Interviewer: A phenylalanine flanked by lysines marks a loop of our target, the bacterial ribosome hibernation promoting factor.

The target sequence is: MNIQITSRKFKAKDSLKDYIYAEVGALDRLNDGINDIEVILSFENLKDSTKIAEIILPIPGKVLTAKENSDDFKKSVSAAVTKIEKQLSKIKTKVVDGKRSDRVERAAVSEEPPVVSPEEEEEEE

The starting minibinder, 91 residues long, is: SYIKIYKELFKKEGPLPVAKKLIDNLSPKQTIKVLESLKDDDNYSINLQQVLFYLALKRGYSDDEAYKYVESFDYDEDKLLEEIKKLLAQQ

This is the structural model for those sequences.
Amino acid sequence: MNIQITSRKFKAKDSLKDYIYAEVGALDRLNDGINDIEVILSFENLKDSTKIAEIILPIPGKVLTAKENSDDFKKSVSAAVTKIEKQLSKIKTKVVDGKRSDRVERAAVSEEPPVVSPEEEEEEE
Amino acid sequence: SYIKIYKELFKKEGPLPVAKKLIDNLSPKQTIKVLESLKDDDNYSINLQQVLFYLALKRGYSDDEAYKYVESFDYDEDKLLEEIKKLLAQQ
């Protein structure tokens, strides 16, 4: 599974990229049709809740999207992942020998993202 | 303290309105202390860009000119902070 992170008009810190890789990467366990995920980070200058995360997830026959904003990029990412998870749960449940982790696994990923030398990926508009 | 107040504002509000409040209400020294306190925040690059953007606007740049000026620092946090310090010293 490939995760492409685009930050519009800023450089995402390594801790944020690590959080995204961990949180978004966990979606792979929910559907075996996931090959590529695009995560777009942006911000608004003038309003509260200015940190925007958009997830674009193509799967066979459909493109799932979620766009969330908050005062913190990590919160926005987690909210967008949750929305994608709900959309995935409405699609035929895939058969996976490993069972899905419940919210305990998800909470651990959300609260303690790995802080390791992440790869920075930038796409310009 | 003013440092704690502005750190919370940068978390909760749009970065440009906070940049305006910061520049308009604090001395150059106080401004720099607030910005240095934000160094570990995930939003540091954004906060520095908006402060520099507002400083450019105050110097008569159009929105487009200010945007291009800020972008010329390639989102580099060290370069952005040094330019902000330079402009504040000229006041």
């Amino acid at each position: 599974m490939n995760i492409q992170i685009t930050s519009r008009k800023f450089k995402a810190k390594d801790s944020l990229k690590d959080y995204i890789y961990a949180e978004v990467g966990a979606l792979d366990r929910l559907n075996d049709g996931i090959n590529d995920i695009e995560v777009i980070l942006s911000f608004e200058n003038l309003k509260d809740s200015t940190k925007i995360a958009e997830i674009i997830l193509p799967i066979p026959g459909k493109v799932l999207t979620a766009k969330e904003n908050s005062d913190d990029f990590k919160k926005s990412v987690s909210a967008a992942v949750t929305k994608i998870e709900k959309q995935l749960s409405k699609i035929k449940t895939k058969v996976v020998d490993g069972k899905r982790s419940d919210r305990v696994e998800r909470a651990a990923v959300s609260e303690e993202p790995p802080v390791v030398s992440p790869e920075e990926e930038e796409e310009e508009e | 303290s003013y440092i704690k107040i502005y750190k919370e504002l940068f978390k909760k509000e749009g970065p440009l309105p906070v940049a305006k409040k910061l520049i308009d209400n604090l001395s150059p020294k106080q401004t720099i202390k607030v910005l240095e306190s934000l160094k570990d925040d995930d939003n540091y690059s954004i906060n520095l860009q908006q402060v520099l953007f507002y400083l450019a606007l105050k110097r008569g740049y159009s929105d487009d000119e200010a945007y291009k000026y800020v972008e010329s620092f390639d989102y580099d946090e060290d370069k952005l902070l040094e330019e902000i310090k330079k402009l504040l010293a000229q006041q």

Designer: None of these binders has been made or assayed, so every structure and outcome is a prediction.

Interviewer: The binder's Q50, in helix 4, hydrogen-bonds to target N45. What does Q50N do?

Designer: It ranks about the same, so the starting design remains the template, our best design so far. N50 touches target L46 and bonds to its backbone. Other packing appears, but binder Y67 loses its hydrogen bond to target K9, so the changes may cancel.

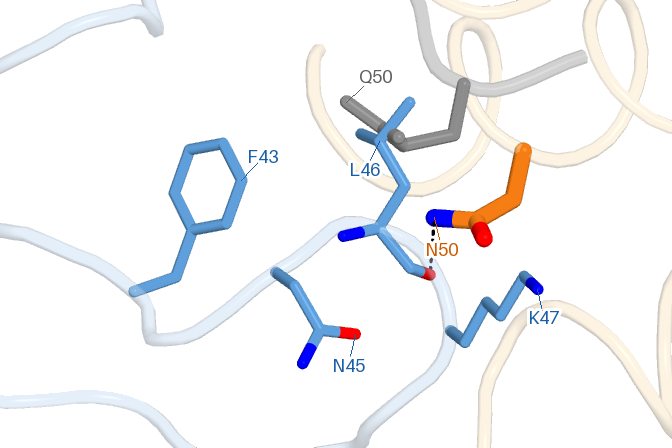
Q50N near target F43, N45, L46 and K47, with the old side chain gray, the new one orange and target residues blue. Here and below, any dashes link polar atoms that lie close in one sampled model; only those that persist from model to model count as bonds in the text.

Interviewer: Next door, Q49 hydrogen-bonds to the backbone of target K9. What about Q49M?

Designer: This mutant is a far better predicted binder and becomes the template. M49 nestles against target F10, F43 and L46, and the binder gains contacts elsewhere with target K47, D48 and K51. Covering that hydrophobic patch is probably worth more than the old hydrogen bond.

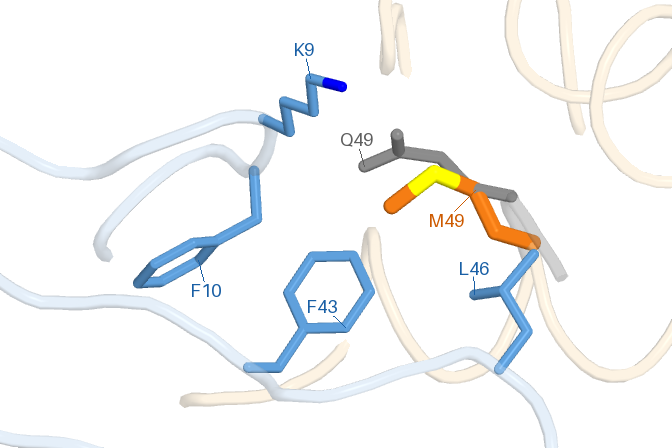
Q49M with target K9, F10, F43 and L46.

Interviewer: S45, also in helix 4, bonds to the backbone of target K11. How does S45T fare?

Designer: It ranks worse. Threonine keeps the bond and touches target F10, but binder N43 and I46 lose contact with target K51. The added methyl may nudge the helix out of place.

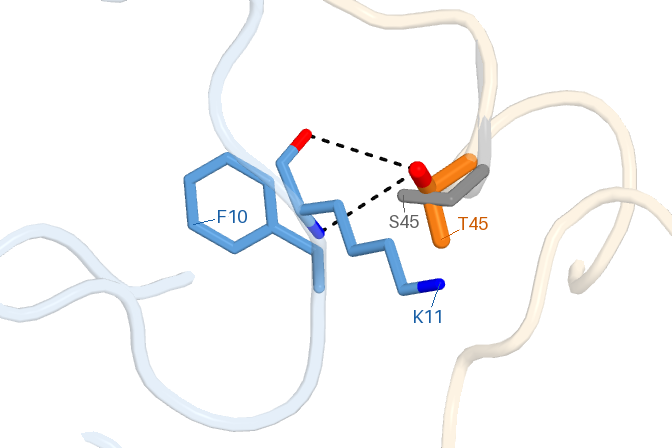
S45T with target F10 and K11.

Interviewer: In helix 5, D63 forms a salt bridge with target K47. And D63E?

Designer: The mutation is predicted to be harmless, with no gain, so D63 stays. Glutamate keeps the bridge and rests against the lysine, which suggests either length can reach.

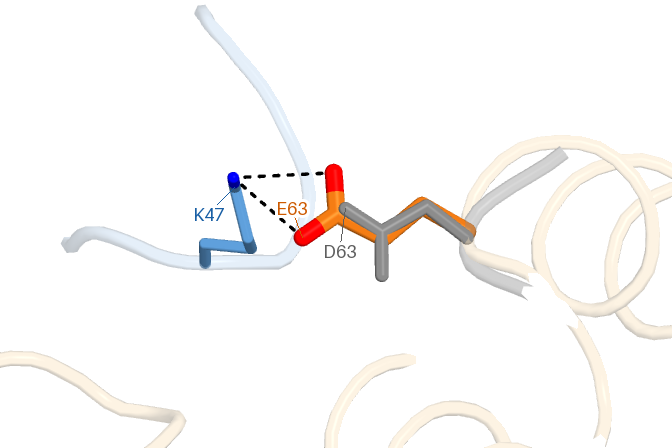
D63E with target K47.

Interviewer: I46, in helix 4, sits among target F10, F43, K51 and F73. What happens with I46W?

Designer: The predicted effect is strongly negative. No reliable bound arrangement emerges, so I can't describe new contacts. Tryptophan is probably too bulky for the space isoleucine fills.

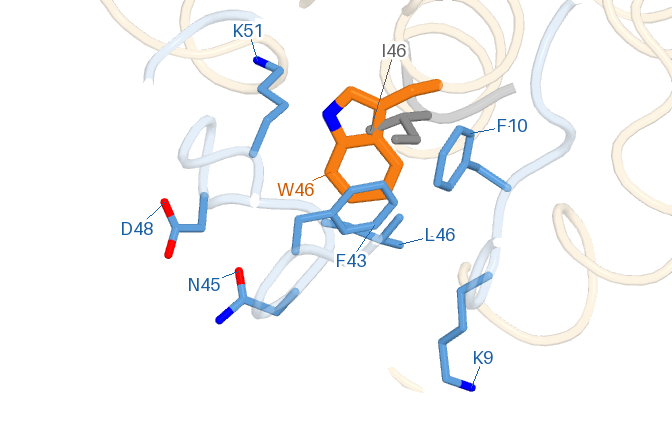
I46W with target K9, F10, F43, N45, L46, D48 and K51.

Interviewer: Y75, on a binder loop, lies against target K9 and F10. What about Y75G?

Designer: That is expected to reduce affinity. Glycine only grazes target K9, F10 and K11, and binder I46 parts from target K51. Binder E71 now meets target K9, but apparently cannot replace the ring's broad surface.

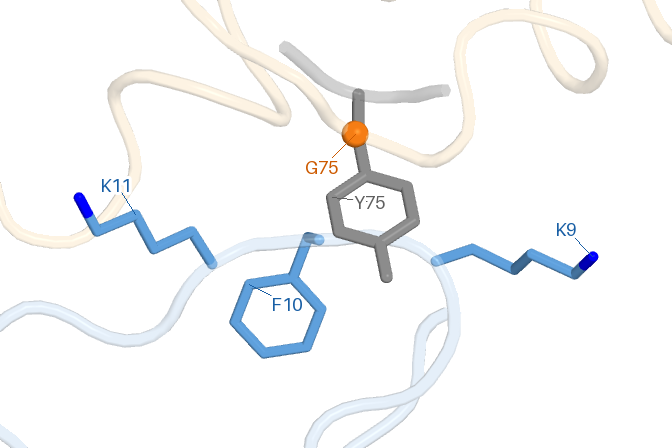
Y75G with target K9, F10 and K11.

Interviewer: Another binder loop residue, N43, touches target K51. How does N43R compare?

Designer: It is a poorer predicted binder. Arginine keeps that contact, reaches target F73 and bonds to the backbone of target D71, so the contacts don't explain the drop. A positive charge beside the target's K51 may be the cost.

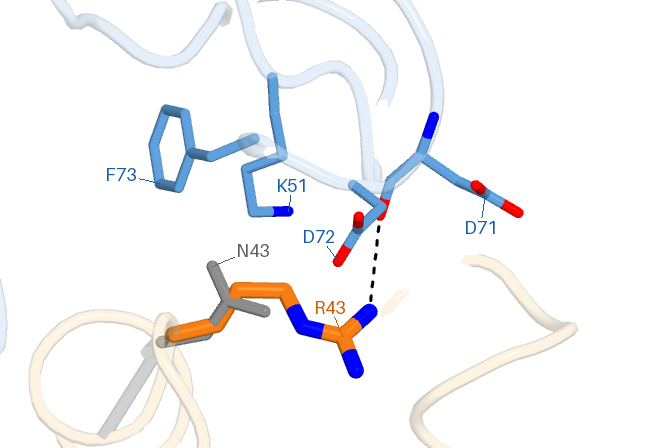
N43R with target K51, D71, D72 and F73.

Interviewer: G14, in a loop of the template, just brushes target K47. What does G14S do?

Designer: It ranks better and joins Q49M in the template. Serine makes no lasting contact with the target, so the interface offers no explanation. Replacing a flexible glycine might steady the loop.

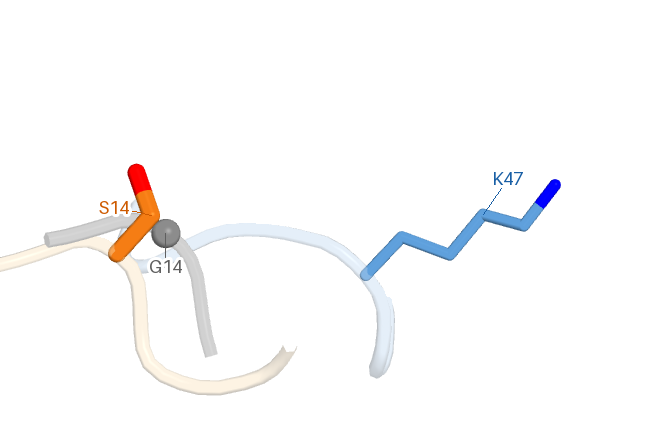
G14S with target K47.

Interviewer: E77, in helix 6, makes a salt bridge with target K13. And E77D?

Designer: This mutant ranks far worse. The bridge survives, but binder Q50 loses its bond to the backbone of target D48, and binder V70 leaves target L46. Perhaps the shorter acid holds the lysine only by pulling the binder out of position.

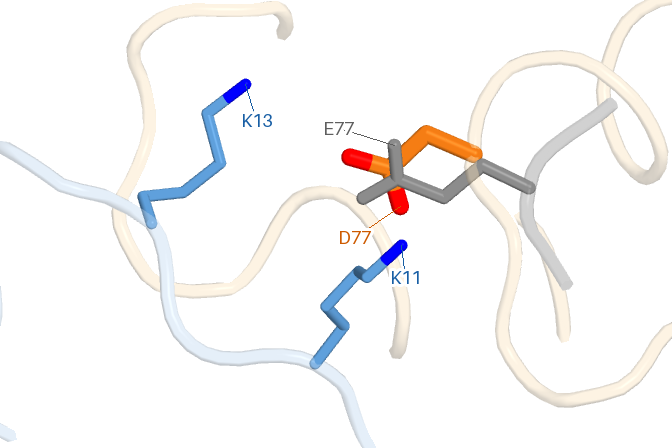
E77D with target K11 and K13.

Interviewer: In this template, S45 still bonds to the backbone of target K11. What does S45T do here?

Designer: Its predicted effect is negative. T45 retains the bond and meets target F10, while binder M49 loses target F10 and F43, and binder Y75 also loses F10. The methyl seems to displace more useful packing.

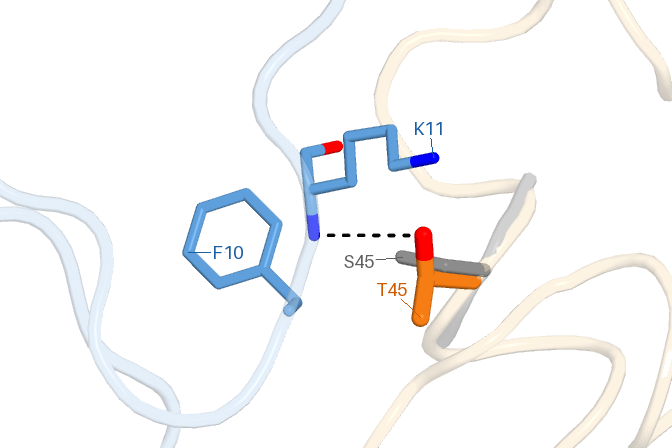
S45T with target F10 and K11.

Interviewer: F53, in helix 4, leans on target L46 and K47. What about F53Y?

Designer: The predicted effect is neutral, and F53 stays. Tyrosine touches the same residues, so its hydroxyl appears to add little.

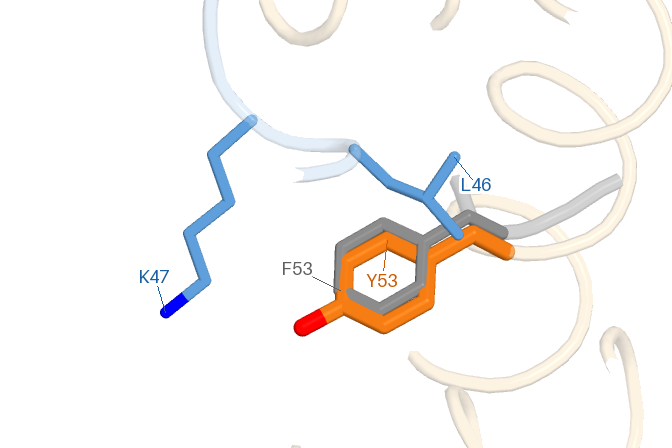
F53Y with target L46 and K47.

Interviewer: L16, in helix 2, rests against target K47. How does L16D fare?

Designer: It is predicted to be harmful. Aspartate still touches the lysine but forms no salt bridge. Lysine has a long hydrocarbon stem, which probably suits leucine better than a charged group.

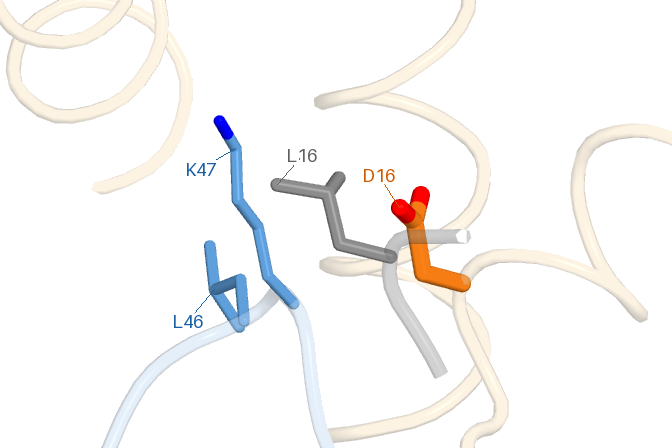
L16D with target L46 and K47.

Interviewer: V70, in helix 5, contacts target L46. And V70A?

Designer: That is expected to reduce affinity sharply. Alanine has no stable contact with the target, binder M49 loses target F10, and binder Q50 loses its bond to the backbone of target D48. Valine's bulk likely supports the surrounding interface.

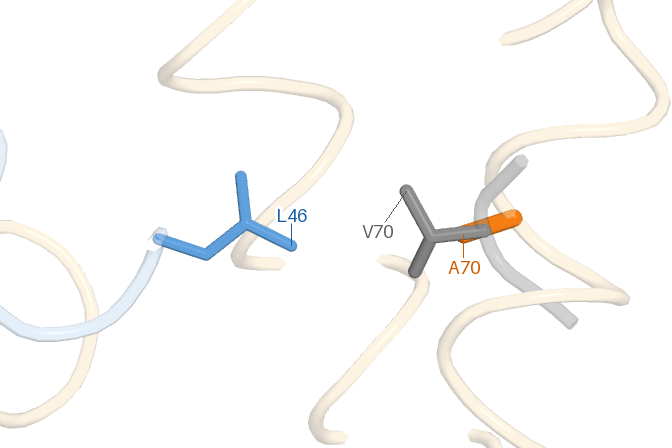
V70A with target L46.

Interviewer: Back at E77 and its salt bridge with target K13, what does E77S do?

Designer: It gives a much poorer predicted binder, with no dependable placement on the target. Taken with E77D, this suggests the position needs both glutamate's charge and its reach.

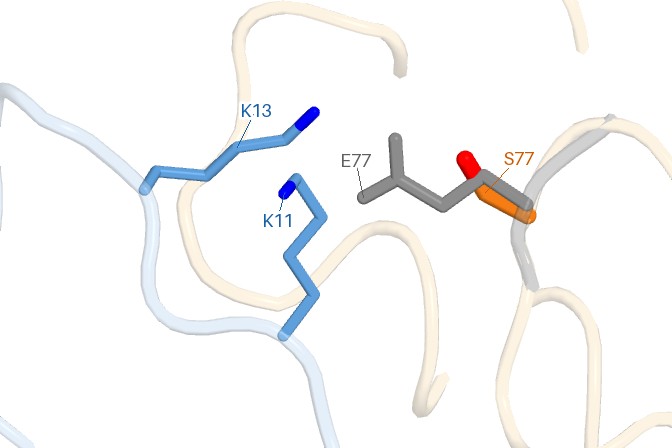
E77S, laid onto the template's pose, with target K11 and K13.

Interviewer: P15, in the binder loop beside S14, touches target D48. What about P15N?

Designer: It is expected to enhance affinity and enters the template. N15 keeps that contact, while backbone hydrogen bonds form between binder S14 and target S49, and between binder L16 and target K47. Binder Q50 switches from the backbone of target D48 to that of L46. Removing proline's constraint may let the loops align.

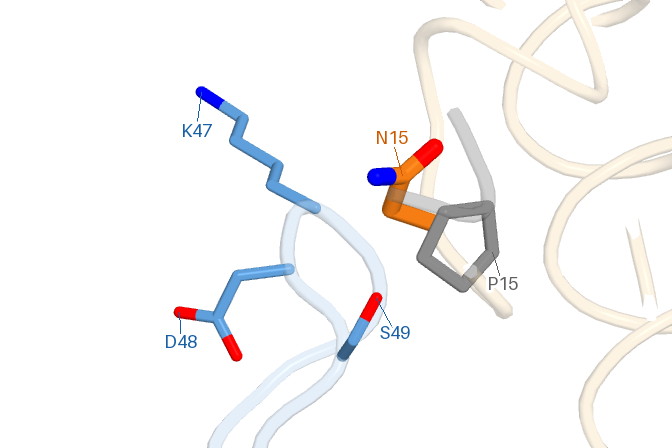
P15N with target K47, D48 and S49.

Interviewer: With that loop changed, binder S45 still bonds to the backbone of target K11. How does S45T rank now?

Designer: Worse than the template. Threonine again keeps the bond and touches target F10, which binder M49 loses. In each background, the branched side chain seems to disturb its neighbors.

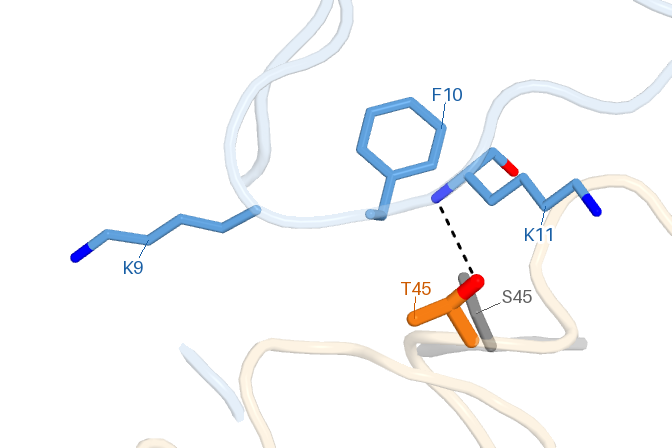
S45T with target K9, F10 and K11.

Interviewer: Which design is best overall?

Designer: The one carrying Q49M, G14S and P15N. It ranks far better than the start, and its interface is predicted with confidence.

Its sequence is: SYIKIYKELFKKESNLPVAKKLIDNLSPKQTIKVLESLKDDDNYSINLMQVLFYLALKRGYSDDEAYKYVESFDYDEDKLLEEIKKLLAQQ

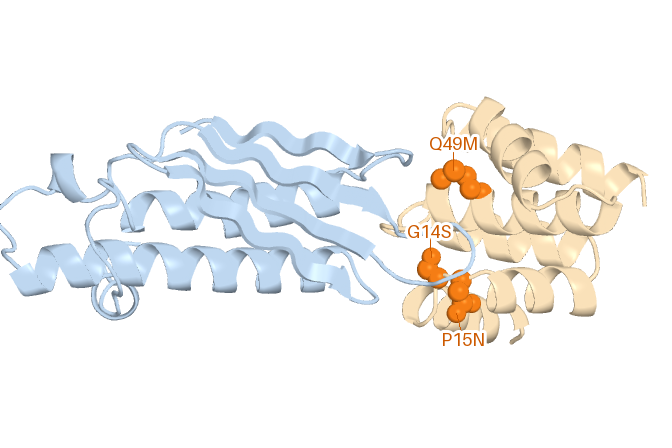
The final complex, with the target pale blue, the binder pale orange and the side chains changed by G14S, P15N and Q49M as orange spheres.

Interviewer: So what does this target want from a binder?

Designer: The predictions favor well-fitted hydrophobic side chains over the target's F10, F43, L46 and F73. On the binder, that means methionine at 49, isoleucine at 46, valine at 70 and tyrosine at 75, with either phenylalanine or tyrosine at 53.

Around that core, they favor glutamate at 77 for target K13, while either acid at 63 serves target K47. Along the target's K47 to S49 stretch, they prefer serine at 14, asparagine at 15 and leucine at 16, a combination that allows backbone hydrogen bonds.

They disfavor extra bulk at binder positions 45 and 46, trimming 70 or 75, shortening or neutralizing 77, and placing arginine at 43 or aspartate at 16.